Editing an antibody against an Amycolatopsis oxidoreductase

Our target is a nitroreductase family deazaflavin-dependent oxidoreductase from Amycolatopsis.

Target sequence: MIFLTTTGARTGKKHRVTLGALDIDGRLVVVASAMGSPKHPAWYHNLRHNPLVTVETEAETFEAEAVLPPDRDELFAAVVEREPGFADYQARTTRVLPVVELRRLDG

Starting antibody Fv: VH: QVQLQESGPGLVAPSQSLSITCTVSGFSLTSYGVNWVRQPPGKGLEWLGMIGVRGKAEYNSALKSRLSISKDNSKSQVFLKMNSLHTDDTARYYCARSDDGYIAYWGQGTTLTVSS VL: DIVLTQSPASLSASVGETVTITCRASGNVDENFAWYQQKQGKSPQLLVYSDGDLMDGVPSRFSGSGSGTQYSLKINSLQPEDFGSYYCQHHDIFSFTFGGGTKLEIK

Computed backbone of the complex, before any changes:
Amino acid sequence: MIFLTTTGARTGKKHRVTLGALDIDGRLVVVASAMGSPKHPAWYHNLRHNPLVTVETEAETFEAEAVLPPDRDELFAAVVEREPGFADYQARTTRVLPVVELRRLDG
Amino acid sequence: QVQLQESGPGLVAPSQSLSITCTVSGFSLTSYGVNWVRQPPGKGLEWLGMIGVRGKAEYNSALKSRLSISKDNSKSQVFLKMNSLHTDDTARYYCARSDDGYIAYWGQGTTLTVSS
Amino acid sequence: DIVLTQSPASLSASVGETVTITCRASGNVDENFAWYQQKQGKSPQLLVYSDGDLMDGVPSRFSGSGSGTQYSLKINSLQPEDFGSYYCQHHDIFSFTFGGGTKLEIK
């Protein structure tokens, strides 16, 4: 679990949400599942507009770039292997659940 | 079909310990976490804690010193233990499935009475 | 920890009326916010989650709105089955909290 802070696409206001996050072979990954809702969550739309995000864990806070990786299908399969409930969320909707990689920025 | 069922002792004396078992069906404890929530008679809901898919438990900070949550994935069971019971621990105790941090599926609850 | 202040504590209304229940958070809770309904003698049920998403089977006369620290549940054209108690809820890495509840009674 992490806090993810995104910047509102219209307002510029900060939005801070709690998300499940997974480390997949050193890559920090979150899924825009929203329990299989037919629409993407607001935090996903925000990071599409401004990919600069803040990540807070129990141990640290850092800045990151939110990236939509070209190997999304392989990452999603790895997420499902770790947390099979994501397959249930995908099955509840026709939208393809986005997989977002959070790449730490230096300094 | 998702189901959760609580089973507990019904009546316990003060200062003793509570153990409640939640038995789940229609989903795997490796896919979803489980919350514990209680409700005193005529009062609101109080979150007690949860256990995640990987077995890490989180607790209500006010009650953490008295609570322990564990599970057995192979038996589809989640366990709540509460020590040092007081009469104000009298409540209906629910287990409930966690979906992206939301509490989507609830058991029927089991009543605990703490009485001297 | 986040504290949720729910108002009113009780509310009387007639079938066909529109009512609004409010929930104020002690800090920003964007998208980690939900509404539950509990009918007398029954378990709570999730109604509204995330960015105003309705659970399957929840009638469209229910709507959730709000952002940051201020949230509302609106019930249009009350039906007999809508009477009961309503709870707001927030979760994050460190805590899960419920509001104190609103009892909605038939007038």

Nothing here is measured: the structures and the effects on binding are all computational predictions.

We begin with D to Y at position H:99, in CDR-H3. (H: and L: mark the antibody's heavy and light chains, each numbered sequentially; residues without a prefix are the target's.) The aspartate lies against M35 and Y89 and hydrogen bonds to Y89. Incorporating tyrosine is predicted to reduce affinity sharply. The mutant has no reliable placement on the target, perhaps because the ring is too large for this spot.

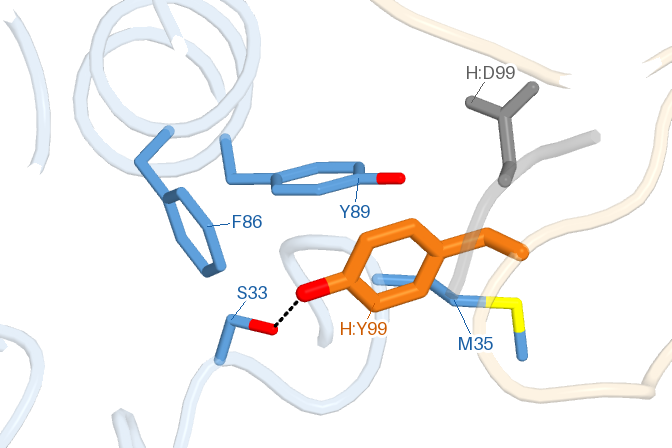
D to Y at H:99 near S33, M35, F86 and Y89, with the old side chain gray, the new one orange and target residues blue. Only one of the repeated predictions is pictured each time, with dashes for its possible hydrogen bonds; some don't hold up in repeat predictions, and the text doesn't count them.

Back on the starting design, we try Y to R at position L:49, a framework residue resting on M35. The model says arginine greatly weakens the interface. No credible complex emerges. Aromatic rings pair well with methionine, and a flexible, charged chain is probably a poor substitute.

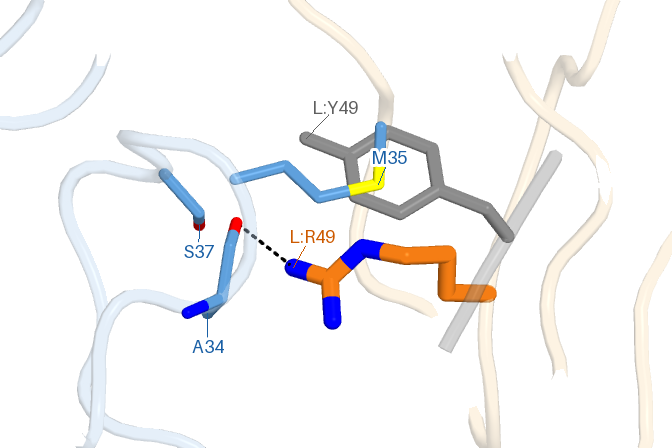
Y to R at L:49, beside A34, M35 and S37.

Next is D to E at position L:92, in CDR-L3, where the aspartate touches F3. The short version: likely much worse binding. The model cannot settle on a pose. The charge is unchanged, so the extra length may matter, but the contacts don't explain so large an effect.

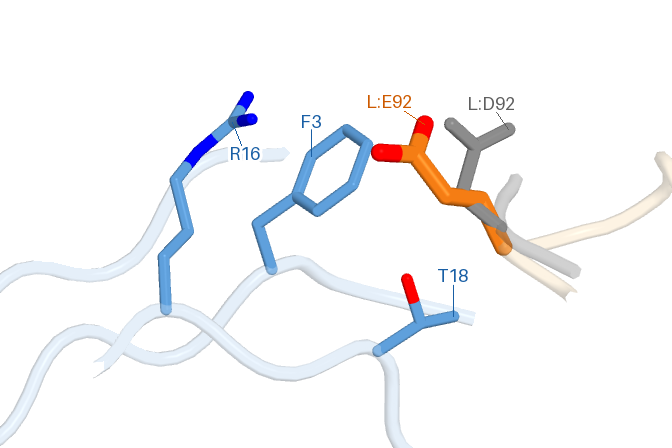
D to E at L:92, overlaid on the earlier pose near F3, R16 and T18.

Now take Y to N at position L:49, again replacing the ring on M35. This mutant is predicted to associate far less readily than the starting design, and its placement is uncertain. A small neutral amide fails just as arginine does, which suggests that losing the ring is the common problem.

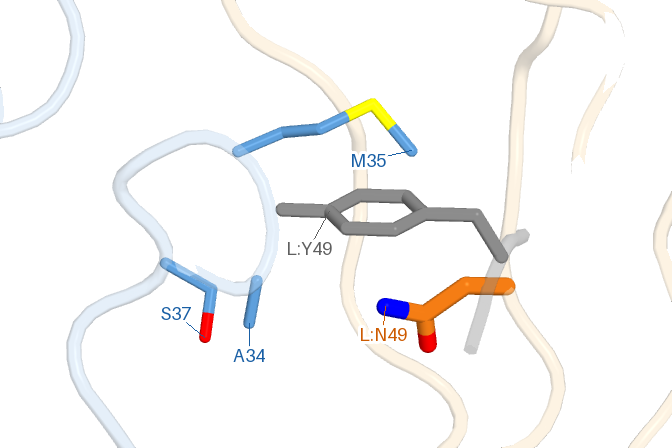
Y to N at L:49, beside A34, M35 and S37.

In CDR-L2, we make D to F at position L:53. The aspartate has a hydrogen bond to S37 and a salt bridge to K39. Under this edit, predicted binding is better. The phenylalanine spreads across A34, S37, K39 and P41, while L:D30 and L:D51 gain hydrogen bonds to the backbones of R16 and A42, and L:N32 lets go of V17. Exposed polar pairs compete with water, so covering this loop with a ring may be worth more. This becomes the best design so far.

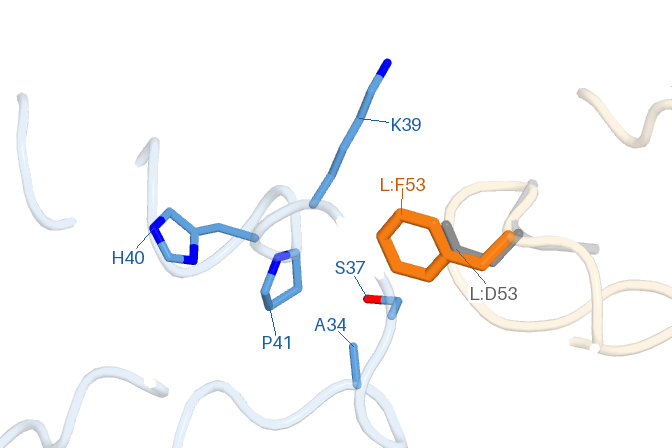
D to F at L:53, with A34, S37, K39, H40 and P41.

On that background comes Y to A at position H:102, a CDR-H3 residue that also leans on M35. Incorporating alanine is expected to reduce affinity severely. There is no dependable structure to inspect, but a methyl group presumably leaves much of the methionine uncovered.

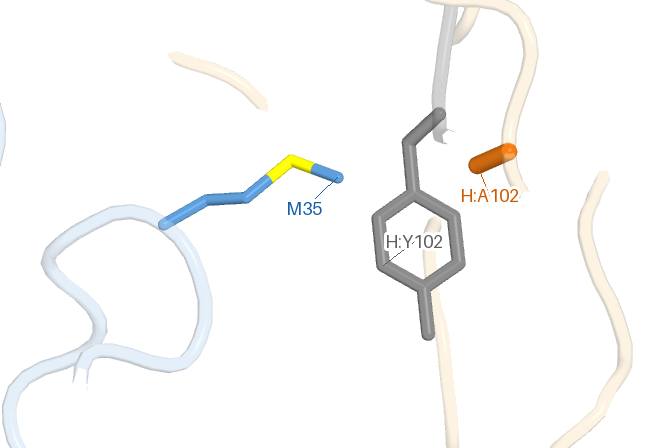
Y to A at H:102, next to M35.

We turn to I to F at position L:93, in CDR-L3, where isoleucine contacts M1, I2 and F3. The model says phenylalanine strengthens the interface. The ring keeps M1 and reaches T18 and L19. Meanwhile, H:K56 loses its salt bridge to E58, H:D99 its hydrogen bond to Y89, and L:F94 its contact with F3. The broader nonpolar surface plausibly outweighs those losses. The best design so far now has phenylalanine at both L:53 and L:93.

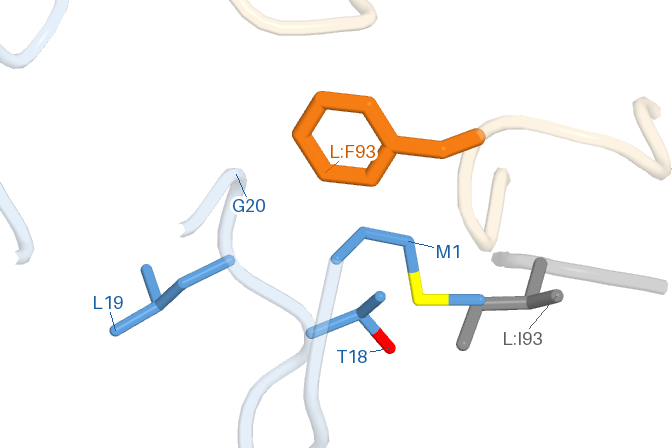
I to F at L:93, with the earlier binder overlaid on the new pose near M1, T18, L19 and G20.

Consider D to V at position L:51, in CDR-L2. This aspartate touches A42 and hydrogen bonds to its backbone. The short version: likely far worse binding. The mutant finds no convincing pose. Valine's side chain cannot accept a hydrogen bond, so it may leave that backbone without a partner.

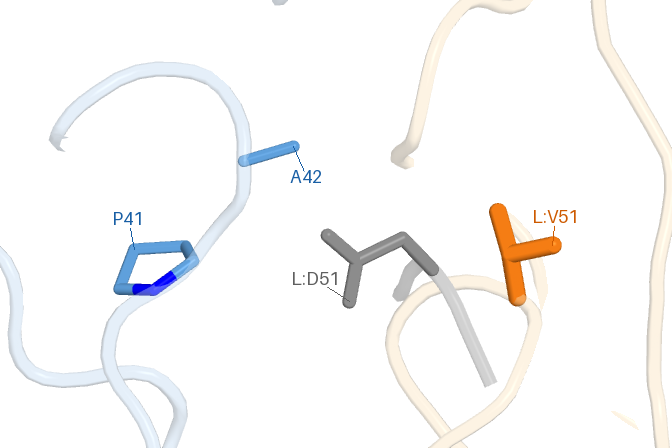
D to V at L:51, overlaid on the earlier pose near P41 and A42.

Then we have D to F at position H:100, in CDR-H3. The aspartate hydrogen bonds to S33 and the M35 backbone, and sits against M35 and Y89, with its own backbone bonded to Y89. The mutant is predicted to associate less readily than the best design so far. The ring contacts G20, F86 and Y89, but the hydrogen bonds are gone. H:D99 regains its bond to Y89 while losing a salt bridge to R92, and L:L46 leaves M35. New packing apparently cannot replace this polar anchor.

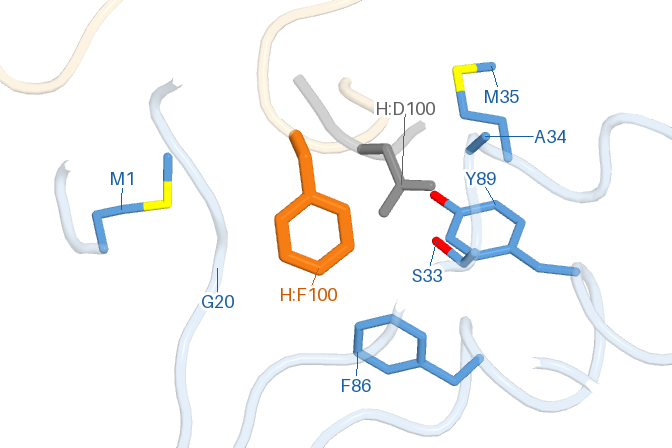
D to F at H:100, with G20, S33, M35, F86 and Y89.

The next mutant combines Y to K at position H:32, Y to I at position L:49 and F to R at position L:53. H:Y32, in CDR-H1, lies on G85 and Y89 and hydrogen bonds to D88. L:Y49 touches M35 and now bonds to the A34 backbone, and L:F53 covers the adjoining loop. Under these edits, predicted binding is much worse, with no trustworthy pose. Each removes an aromatic ring from the interface, and we cannot apportion the blame.

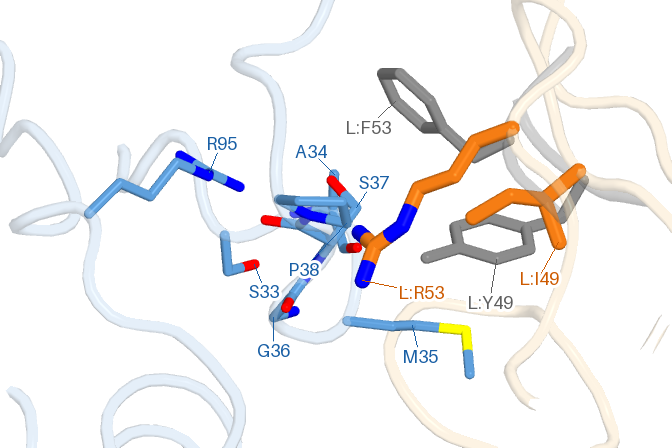
F to R at L:53 and Y to I at L:49, overlaid on the earlier pose near A34, M35, S37 and P38.

At the base of CDR-H3, we try R to Y at position H:97. The arginine sits near R92, another positive charge. Incorporating tyrosine is predicted to reduce affinity drastically. No clear binding arrangement remains. Relieving repulsion should help, so the contacts don't account for this; the arginine may support the shape of its own loop.

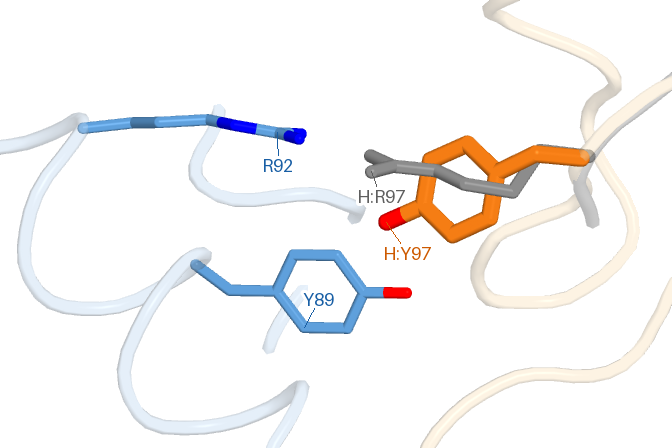
R to Y at H:97, overlaid on the earlier pose near Y89 and R92.

Now we make Y to L at position L:49, replacing the tyrosine that meets A34 and M35. The model says leucine weakens the interface a great deal, leaving the pose unresolved. Taken with arginine and asparagine, this suggests that hydrophobicity alone is insufficient, and that the site needs the flat ring, its hydroxyl, or both.

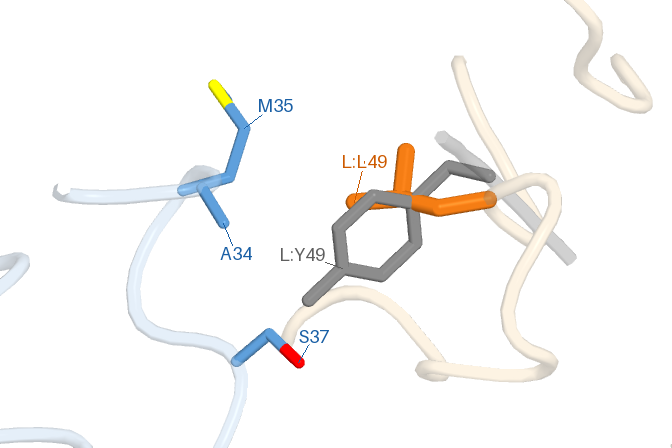
Y to L at L:49, beside A34, M35 and S37.

In CDR-L1, we try E to D at position L:31. The glutamate contacts V17, A42 and W43 and hydrogen bonds to the backbones of the latter two. The short version: likely no real change. The shorter aspartate keeps only V17, so the other contacts seem to contribute little. We stay with glutamate.

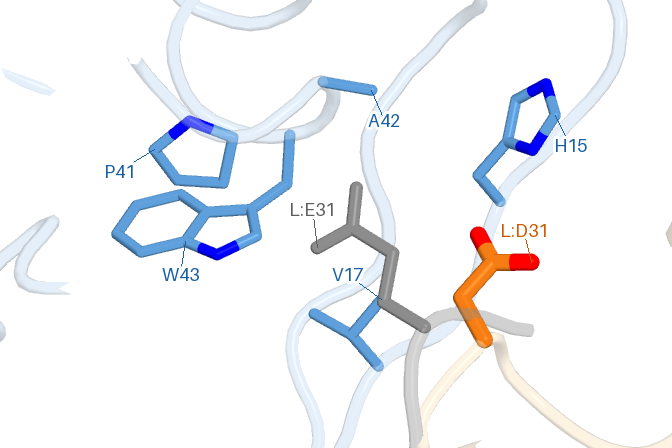
E to D at L:31, with H15, V17, P41, A42 and W43.

Next comes S to Y at position H:31, in CDR-H1, where serine rests on P84. This mutant is predicted to associate less readily than the best design so far. The tyrosine reaches G20, L22, E83 and F86, but the antibody shifts. H:D99 recovers its bond to Y89, while H:Y32 loses G85, D88 and Y89. Making room for the ring seems to cost its neighbor's hold on the helix.

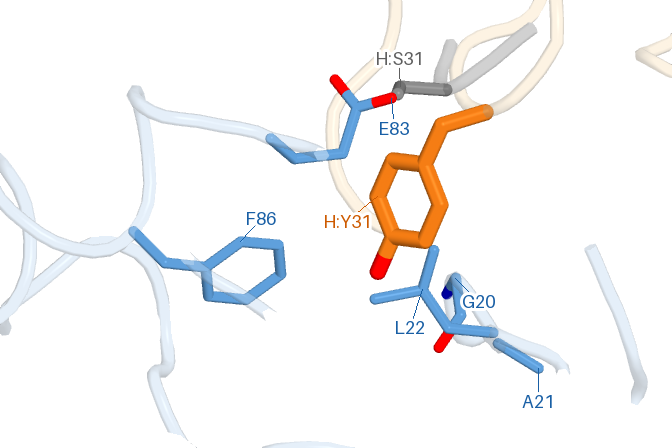
S to Y at H:31, with the earlier binder overlaid on the new pose near G20, L22, E83 and F86.

Here we combine R to S at position H:97, Y to N at position L:49 and F to L at position L:94. The old residues lie, respectively, near R92, against A34 and M35, and, in CDR-L3, on M1. Under this combination, computed binding is far worse, and the complex is ill defined. Asparagine at L:49 is damaging alone in the starting design and could suffice here, so we learn little about the other edits.

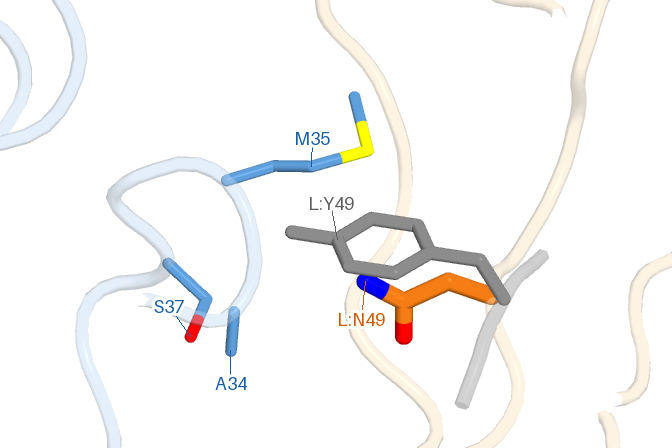
Y to N at L:49, overlaid on the earlier pose near A34, M35 and S37.

Another combination is D to E at position H:100, G to L at position H:101 and F to Y at position L:94. The aspartate engages S33, M35 and Y89, the CDR-H3 glycine has no lasting target contact, and the phenylalanine touches M1. Incorporating these edits is predicted to boost affinity. Glutamate preserves the aspartate's interactions, leucine adds packing on M1 and T18, and tyrosine stays on M1. H:D99 trades its R92 salt bridge for the Y89 hydrogen bond, and L:D30 picks up V17 and T18 as L:E31 and L:N32 give up packing there. Filling space while keeping the polar anchor is a plausible explanation, though no edit is tested alone. All three enter the best design so far.

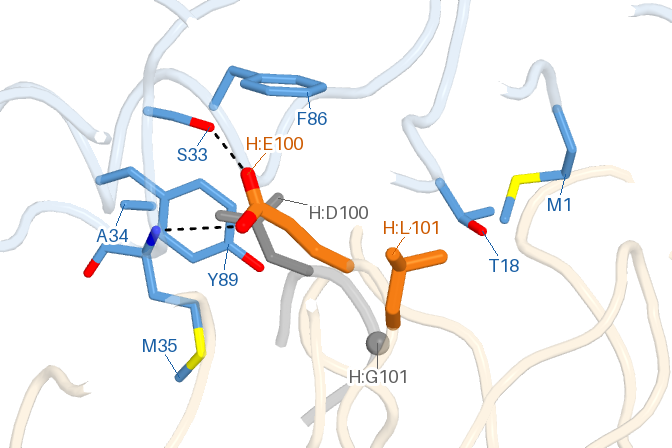
D to E at H:100 and G to L at H:101, with M1, T18, S33, M35 and Y89.

From there we try T to I at position H:30, L to D at position H:101 and D to R at position L:30. The threonine, in CDR-H1, grazes P84, and the leucine covers M1 and T18. The aspartate, in CDR-L1, contacts F3, V17 and T18, hydrogen bonding to the side chain and backbone of T18. The model says these edits badly weaken the interface, and it offers no secure pose. Placing a charge against M1 or disrupting the bonds to T18 could be responsible, but we cannot separate the edits.

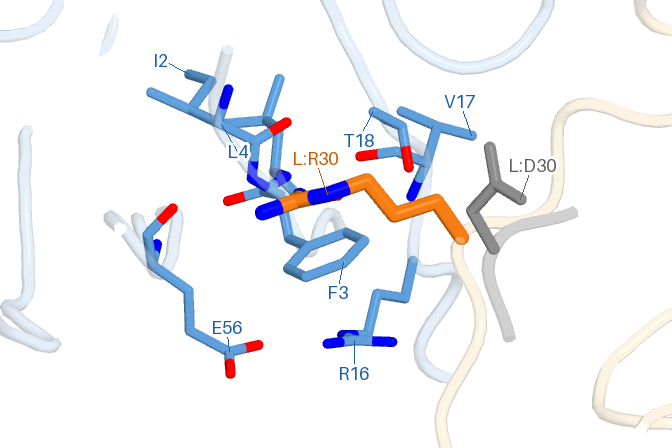
D to R at L:30, overlaid on the earlier pose near F3, R16, V17 and T18.

The best design overall therefore carries L:F53, L:F93, H:E100, H:L101 and L:Y94. It is predicted to bind far better than the starting antibody, and its interface is modelled with confidence.

Final sequence: VH: QVQLQESGPGLVAPSQSLSITCTVSGFSLTSYGVNWVRQPPGKGLEWLGMIGVRGKAEYNSALKSRLSISKDNSKSQVFLKMNSLHTDDTARYYCARSDELYIAYWGQGTTLTVSS VL: DIVLTQSPASLSASVGETVTITCRASGNVDENFAWYQQKQGKSPQLLVYSDGFLMDGVPSRFSGSGSGTQYSLKINSLQPEDFGSYYCQHHDFYSFTFGGGTKLEIK

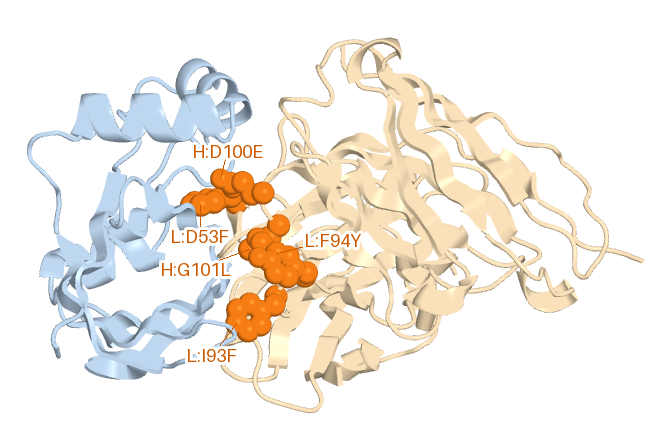
The whole final complex, with the target pale blue, the antibody pale orange and side chains that differ from the start as orange spheres.

So what does this target want? The predictions favor surrounding M35, with tyrosines at L:49 and H:102, aspartate at H:99 bonding to Y89, and a carboxylate at H:100 bonding to S33 and the M35 backbone. They favor phenylalanine at L:53, over the loop from A34 to P41, and at L:93, which in the final complex contacts M1, I2, F3, T57 and E58. H:L101 and L:Y94 add to the cover on M1, though their support comes only from a combined mutant.

Around that core, the predictions favor keeping aspartate at L:51 for the A42 backbone, and a small residue at H:31 so that H:Y32 stays on G85, D88 and Y89. Aspartate at L:30, facing T18, also looks worth keeping, on less direct evidence, while L:31 accepts either acid. They argue against stripping the rings from M35, putting aromatic bulk at H:31, H:97, H:99 or H:100, and lengthening L:D92. Added nonpolar surface appears to pay where it leaves the anchors around M35 and the neighboring helix in place.